# Fitting a nanobody to a helix-turn-helix protein

The surface covered by this nanobody is mostly helical, with exposed nonpolar side chains bordered by glutamines and charged residues. It belongs to the target, a helix-turn-helix domain-containing protein from Cupriavidus sp. amp6. Every structure and binding effect described here is predicted by computation, not measured.

Target sequence: MKCTIELNDVEKRTLQELALGHPYEDFRARGQGMVLLDAGQRVHEIATQLDVSKKTVYNWMNAWREKGLCGLLNGHKGGRPRSLSEDM

Starting nanobody: QVQLVESGGGLVQAGGSLRLSCAASGRTSSILPIGWFRQAPGKERDIVAAIFLASGVTYYADSVKGRFTISRDNAKNTVYLQMNSLKPEDTAVYYCNAQYREGGKPSVRESWGQGTQVTVSS

The two are predicted to dock like this:
């Protein structure tokens, strides 16, 4: 399970701002996960700190790799409550 | 739940300095980022500075970079904002904000302090 995320300065700032200032709590959690990944923390440490599954953290990584910020902002408030990961 | 109490605001002349304190209590071990927002009259509340406690990474808004410094005292669960070279445009209510984990969901909770007024006269 490879979990390397390297962000340029603009991406770091964008994700820090998402983590700190976005009005929606699930987007802030996603931003915080990405900041920790860029800081070199392991997926299991991040999952523990944010009290989410490892699968949820991998989903954030994959969404960012695939579509960048648009990937991370996908799936919020789709008309029903959702949990990004319940099986881990 | 996390409770936050700010202190250190006041009136200061341009070019002066202030140090804000934010004392956290409650379930402080669950805090992730903690920092400062400010809101000037008629404006939105904007992020000023923050520290991500798990990594030590800091963030500063461009308007304050080089003038403000965020720091922490883990023994006292307190975060400080040292504000140097203050300008009239720094006048605002400054709010401490902490985000902390809530179990079972990919989301975080947040707490706000009551706010402390900083007024910088020209």
């Amino acid at each position: 399970m490879k979990c390397t995320i390297e962000l340029n300065d603009v991406e770091k700032r964008t994700l820090q701002e998402l983590a700190l200032g976005h009005p929606y709590e699930d987007f802030r959690a996603r931003g915080q996960g990405m900041v920790l990944l860029d800081a070199g923390q392991r997926v299991h440490e991040i999952a523990t700190q944010l009290d989410v599954s490892k699968k949820t953290v991998y989903n954030w990584m994959n969404a960012w790799r695939e579509k960048g910020l648009c990937g991370l902002l996908n799936g919020h408030k789709g008309g029903r409550p959702r949990s990004l990961s319940e099986d881990m | 739940q996390v409770q936050l109490v700010e202190s250190g605001g006041g009136l200061v002349q341009a070019g002066g300095s202030l140090r804000l304190s934010c004392a956290a209590s409650g379930r402080t071990s669950s805090i992730l980022p903690i920092g400062w927002f400010r809101q000037a009259p008629g404006k939105e509340r904007d992020i000023v500075a923050a520290i991500f406690l798990a990594s030590g990474v800091t963030y500063y808004a461009d308007s304050v970079k080089g003038r403000f410094t965020i720091s922490r005292d883990n023994a006292k669960n307190t975060v400080y904002l040292q504000m140097n070279s203050l300008k009239p445009e720094d006048t605002a209510v400054y709010y401490c904000n902490a985000q902390y984990r809530e179990g079972g969901k990919p989301s975080v909770r947040e707490s706000w302090g009551q706010g402390t007024q900083v007024t910088v006269s020209s």

Residues are numbered sequentially along each chain, without an antibody numbering scheme. All substitutions are in the binder, whose variable loops are CDR1, CDR2 and CDR3. Each mutant is compared with the parent sequence, meaning the best design up to that point.

## 1. R101D

With R101D installed, the binder is predicted to be far inferior. In the parent, R101 of CDR3 rests against target L50 and D51, whereas the mutant cannot be placed reliably on the target. Aspartate brings a negative charge close to that of D51, so repulsion is a plausible cause. R101 stays.

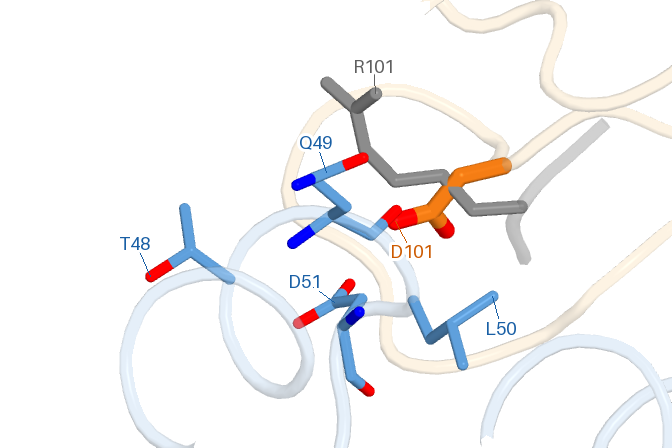
R101D laid onto the parent's pose near target L50 and D51, with the old side chain gray, the new one orange and target residues blue. Only one of the repeated predictions is pictured each time, with dashes for its possible hydrogen bonds; the description keeps to bonds found in a majority of the models.

## 2. L32R

The substitution L32R is made in CDR1, and the predicted outcome is a decline in binding. Leucine lies against target Q49 and L50. Arginine keeps the L50 contact and hydrogen-bonds to target Q32, but the binder shifts. Its F52 leaves target Q16, A19 and L20 for Q32 and L36, while its S55 bonds to target Q49. The new hydrogen bonds apparently do not repay the disturbed packing, and L32 is retained.

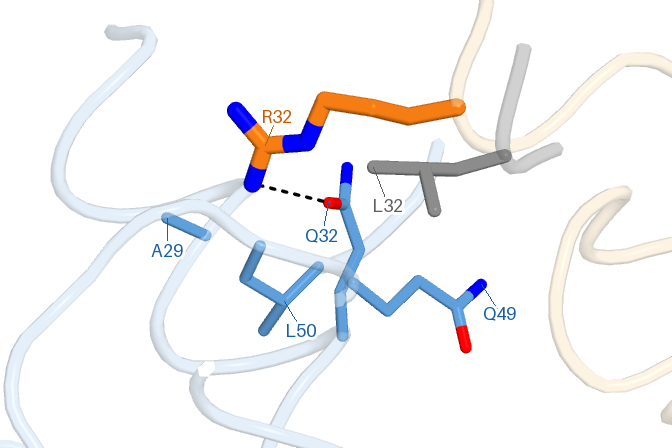
L32R with target A29, Q32, Q49 and L50.

## 3. L32T

Of the parent sequence and the L32T mutant, the better predicted binder is the parent. Threonine hydrogen-bonds to target Q49 but gives up leucine's contact with L50. The pose shifts again, drawing binder F52 away from target Q16, A19 and L20. Since a long polar residue and a short one have similar effects, leucine may help to seat the whole binder. It remains in place.

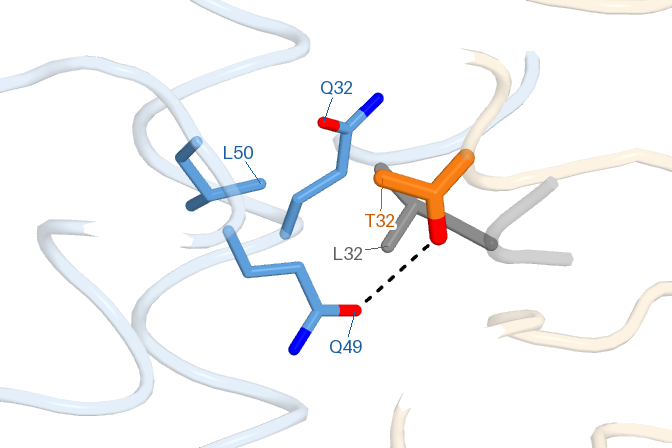
L32T with target Q32, Q49 and L50.

## 4. P33H

With P33H installed, the binder is expected to be much weaker. P33 of CDR1 fits against target L20 and Q32, and the histidine mutant has no dependable modelled pose. Proline is compact and restricts the backbone, so a larger, polar ring may both crowd the site and loosen the loop. P33 is kept.

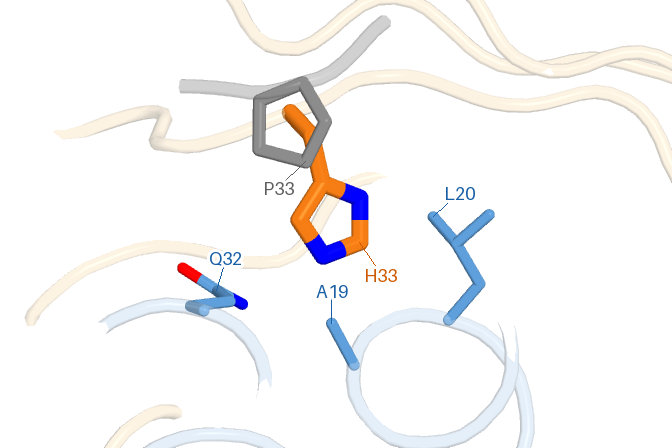
P33H with target A19, L20 and Q32.

## 5. F52L

CDR2 receives F52L, and the computed outcome is a steep decline in binding. The phenylalanine ring spans target Q16, A19, L20 and V35, a largely nonpolar patch. With leucine, no convincing complex emerges. Both residues are hydrophobic, which suggests that the patch needs the breadth of an aromatic ring. The parent is unchanged.

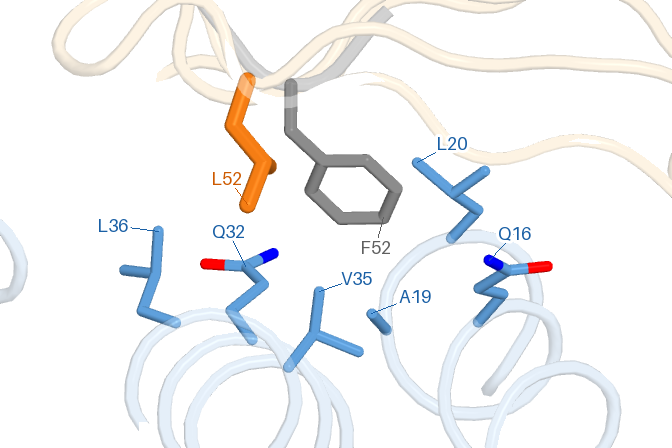
F52L with target Q16, A19, L20, Q32, V35 and L36.

## 6. V57T

Between the parent sequence and the V57T mutant, the better predicted binder is the mutant. V57 of CDR2 only grazes target Q16 and A39, and threonine is similarly peripheral, brushing V35 as well. The clearer difference is next door, where the backbone of binder T58 gains a hydrogen bond to target Q16. Threonine resembles valine in shape but carries a hydroxyl, which may suit this partly exposed edge. V57T enters the parent sequence.

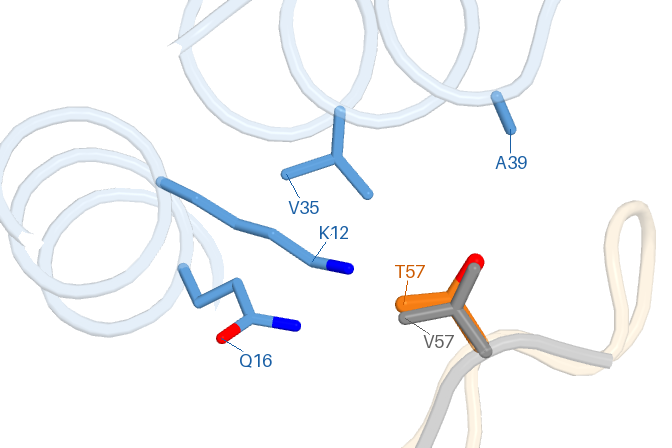
V57T with target K12, Q16, V35 and A39.

## 7. R109Y

With R109Y installed, the binder is predicted to be about equivalent. Neither arginine nor tyrosine at this CDR3 position makes a lasting contact with the target, which probably explains the tolerance. Binder R101 loses its contact with target D51 at no evident cost. The substitution is not carried forward.

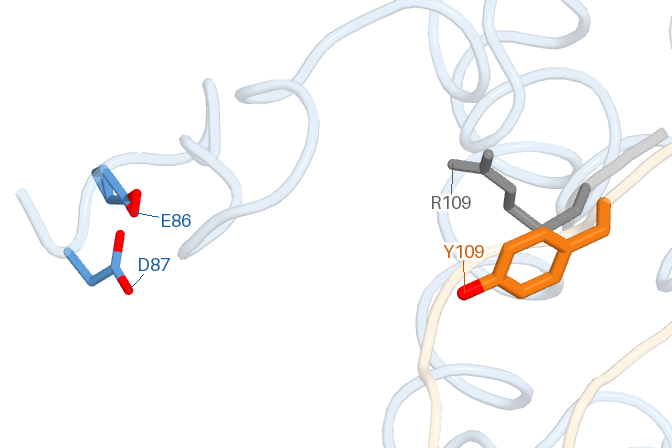
R109Y with target E86 and D87.

## 8. P33L

The substitution P33L is made in CDR1, and predicted binding falls sharply. Where proline nestles against target L20 and Q32, leucine leaves the binder without a reliable pose. Nonpolar leucine fares as poorly as histidine, so proline's small size or backbone constraint seems to matter more than polarity. P33 stays.

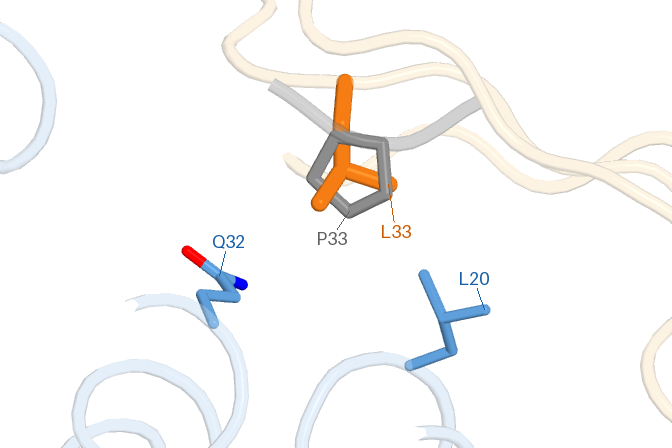
P33L with target L20 and Q32.

## 9. A54I

Of the parent sequence and the A54I mutant, the mutant is expected to bind better. A54 of CDR2 engages target Q41 through a backbone hydrogen bond. Isoleucine loses that bond but reaches target L36 and Q49, while binder R101 slips off target D51. The gain probably comes from covering nonpolar surface that alanine is too short to reach. A54I joins V57T in the parent sequence.

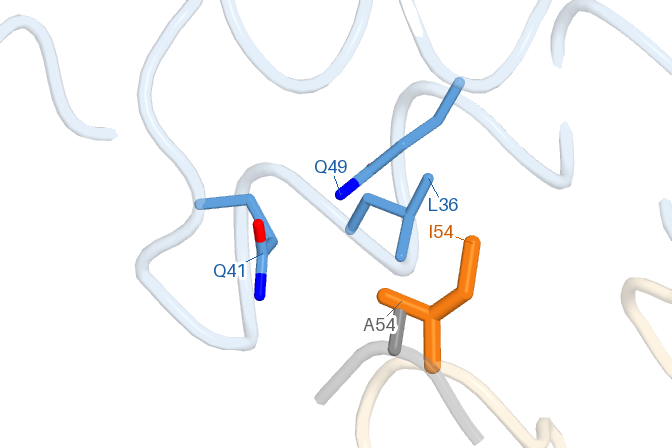
A54I with target L36, Q41 and Q49.

## 10. Y59W

With Y59W installed, the binder is predicted to be inferior. Y59 of CDR2 lies across target R13, Q16, E17 and L20 and hydrogen-bonds to E17. Tryptophan covers the same residues without that bond, and the link between the binder's T58 backbone and target Q16 also disappears. Tyrosine seems to suit this mixed surface because it combines a ring with a well-placed hydroxyl. Y59 is retained.

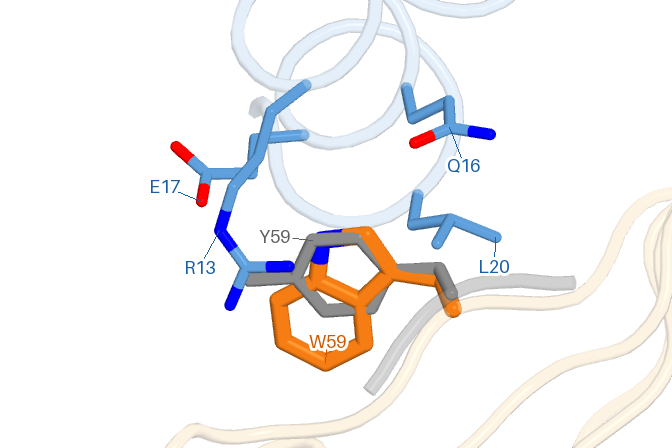
Y59W with target R13, Q16, E17 and L20.

## 11. F52W

CDR2 receives F52W, and the computed outcome is essentially no change in binding. Tryptophan preserves the contacts with target Q16, L20 and V35, loses A19 and adds a hydrogen bond to Q32. Meanwhile, binder Q99 loses its own bond to target Q32, and binder I54 parts from target L36. Gains and losses appear to cancel. The result supports the need for an aromatic ring here, but the parent keeps F52.

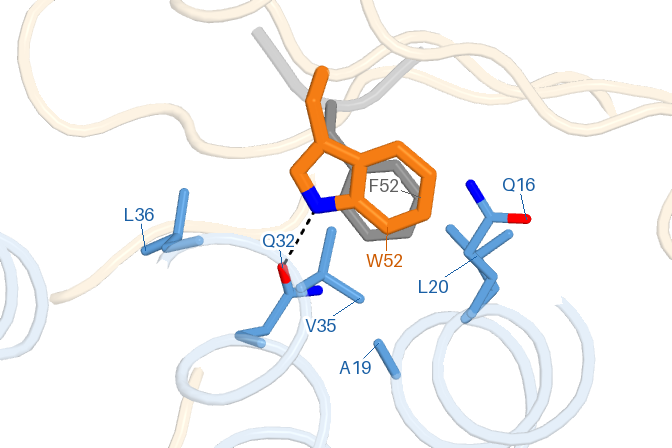
F52W with target Q16, A19, L20, Q32, V35 and L36.

## 12. S55W

Between the parent sequence and the S55W mutant, the parent is by far the better predicted binder. S55 of CDR2 makes only glancing contact with target V35, L36 and A39. Although these nonpolar neighbours might welcome a hydrophobic partner, the tryptophan mutant finds no trustworthy placement. There may be too little room for so large a ring. S55 stays.

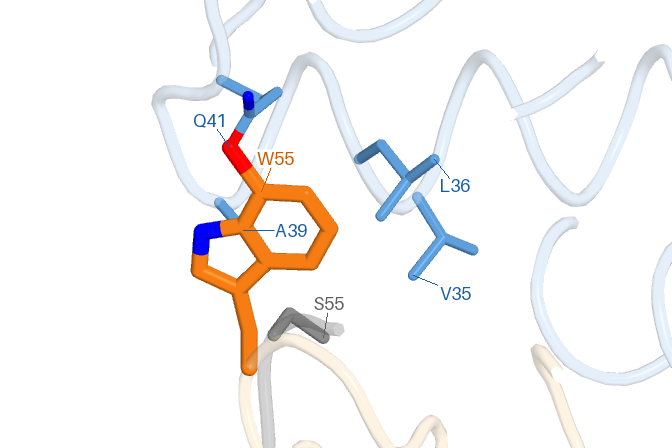
S55W with target V35, L36, A39 and Q41.

## 13. L32V

With L32V installed, the binder is expected to be weaker. In the current parent, L32 touches target Q32 and L50. Valine touches both and adds Q49, but binder F52 loses target Q16 and binder I54 loses target L36. As with arginine and threonine, replacing this CDR1 leucine disturbs CDR2, which suggests that its length and shape matter along with its nonpolar character. L32 is kept.

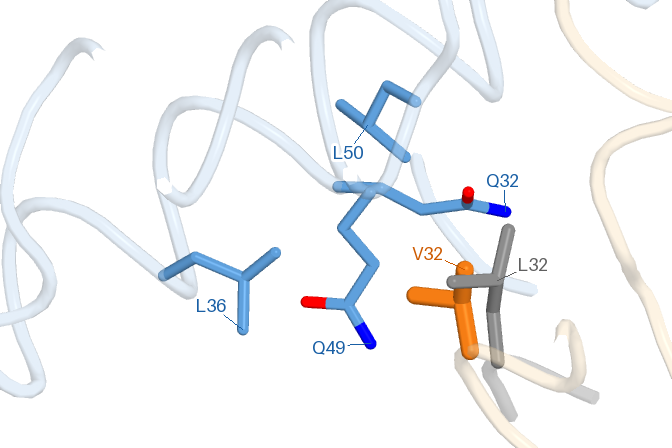
L32V with target Q32, L36, Q49 and L50.

## 14. I54V

The substitution I54V is made in CDR2, and the predicted outcome is a decline in binding. Both side chains meet target L36 and Q49, so the contacts do not explain the difference. Valine is shorter by a carbon and may fill the space less well in this parent. I54 remains.

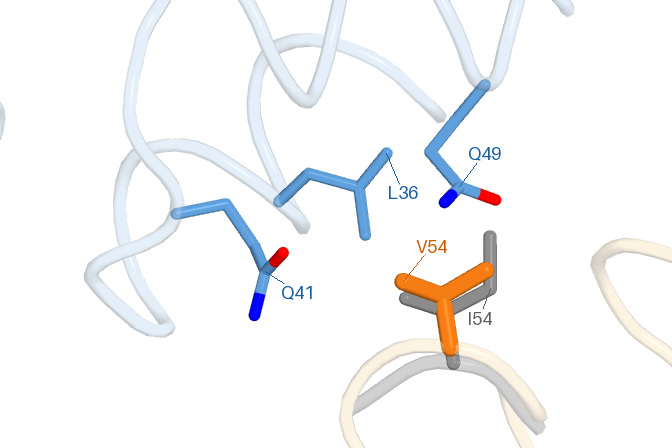
I54V with target L36, Q41 and Q49.

## 15. R101P

Of the parent sequence and the R101P mutant, the better predicted binder is the mutant. R101 by now hydrogen-bonds to the backbone of target L50 and D51 and leans on L50. Proline keeps only the nonpolar contact with L50. Elsewhere, binder Y59 gains a hydrogen bond to target R13 and binder Q99 gains one to the backbone of target L20, while the bond from binder T58 to target Q16 is lost.

Proline may stiffen CDR3 in a favourable shape. A positive charge is evidently dispensable, so the poor prediction for aspartate more likely reflects the negative charge it adds. R101P enters the parent sequence.

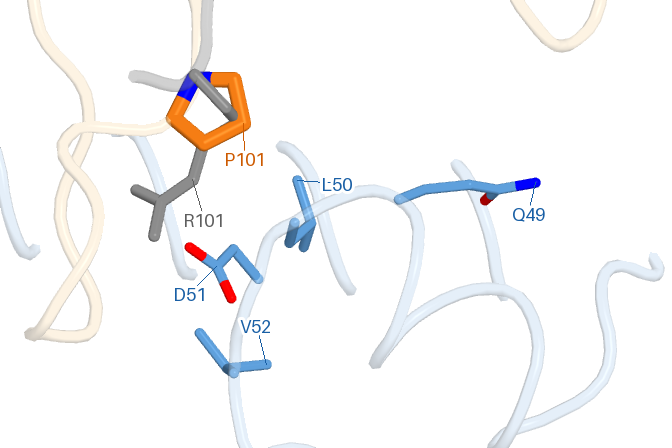
R101P with target Q49, L50, D51 and V52.

## 16. I54V

With I54V installed in the parent that now carries P101, the binder is predicted to be roughly equivalent. Isoleucine here touches target L36, Q41 and Q49, and valine keeps L36 and Q41. The same substitution is unfavourable alongside R101, so isoleucine's advantage appears to depend on context, though the contacts do not show why. With no gain from valine, I54 stays.

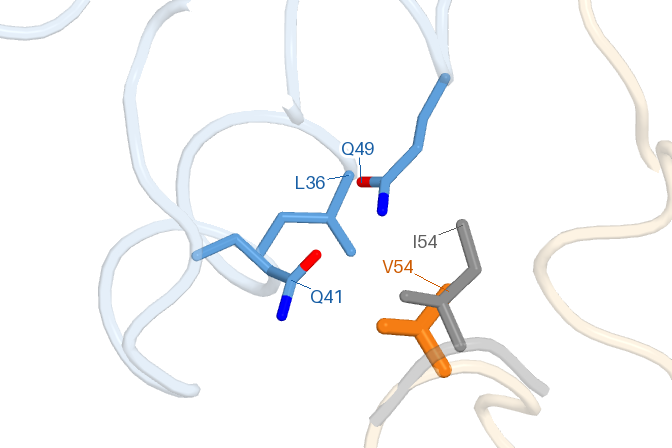
I54V in the P101 background, with target L36, Q41 and Q49.

## 17. Q99L

CDR3 receives Q99L, and the computed outcome is a large decline in binding. Q99 hydrogen-bonds to target R28 and to the backbone of target A19 and L20. The leucine mutant yields no credible complex. Leucine is similar in size, but its side chain can neither donate nor accept hydrogen bonds, and it probably leaves these polar groups without a partner. Q99 is retained.

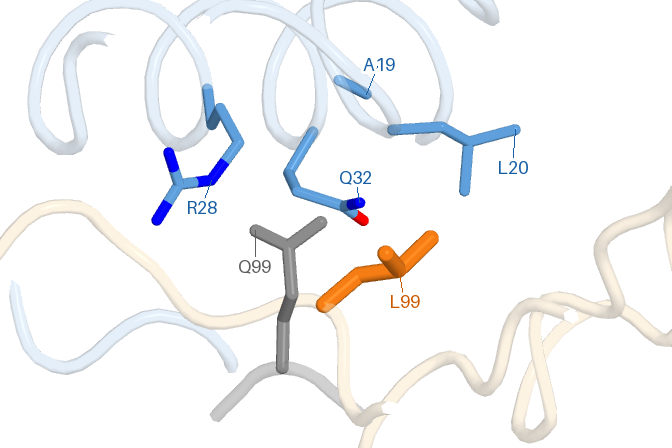
Q99L laid onto the parent's pose, with target A19, L20, R28 and Q32.

## What the target wants from a binder

The best design carries A54I, V57T and R101P. It is predicted to bind far better than the starting nanobody, and its interface is modelled with confidence.

Final sequence: QVQLVESGGGLVQAGGSLRLSCAASGRTSSILPIGWFRQAPGKERDIVAAIFLISGTTYYADSVKGRFTISRDNAKNTVYLQMNSLKPEDTAVYYCNAQYPEGGKPSVRESWGQGTQVTVSS

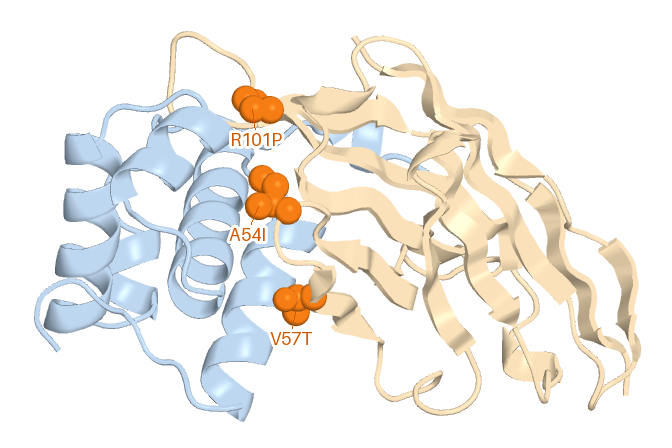
The final complex, with the target pale blue, the binder pale orange and the side chains that differ from the start as orange spheres.

The predictions favour close nonpolar packing around target L20, which binder P33, I47, A50, F52 and Y59 all touch. Position 33 prefers proline, and position 52 needs an aromatic ring, either phenylalanine or tryptophan. Near target L36 and L50, the preferred binder residues are leucine at 32, proline at 101 and isoleucine at 54, where valine serves about as well once P101 is present.

Polar groups complete the modelled interface. Glutamine at binder position 99 bonds to target R28 and the nearby backbone, tyrosine at 59 bonds to target R13 and E17, and threonine is favoured over valine at 57. Binder D62 and E110 form salt bridges with target R13 and R28, respectively, although no mutant tests them. Also untested are the like-charge pairings of binder K65 with target R13 and binder E102 with target E25.

The predictions argue against aspartate at binder position 101, larger residues at 33, tryptophan at 55 or 59, and leucine at 52 or 99. They also disfavour polar or shorter replacements for L32, whose new local contacts come with lost packing elsewhere in the interface.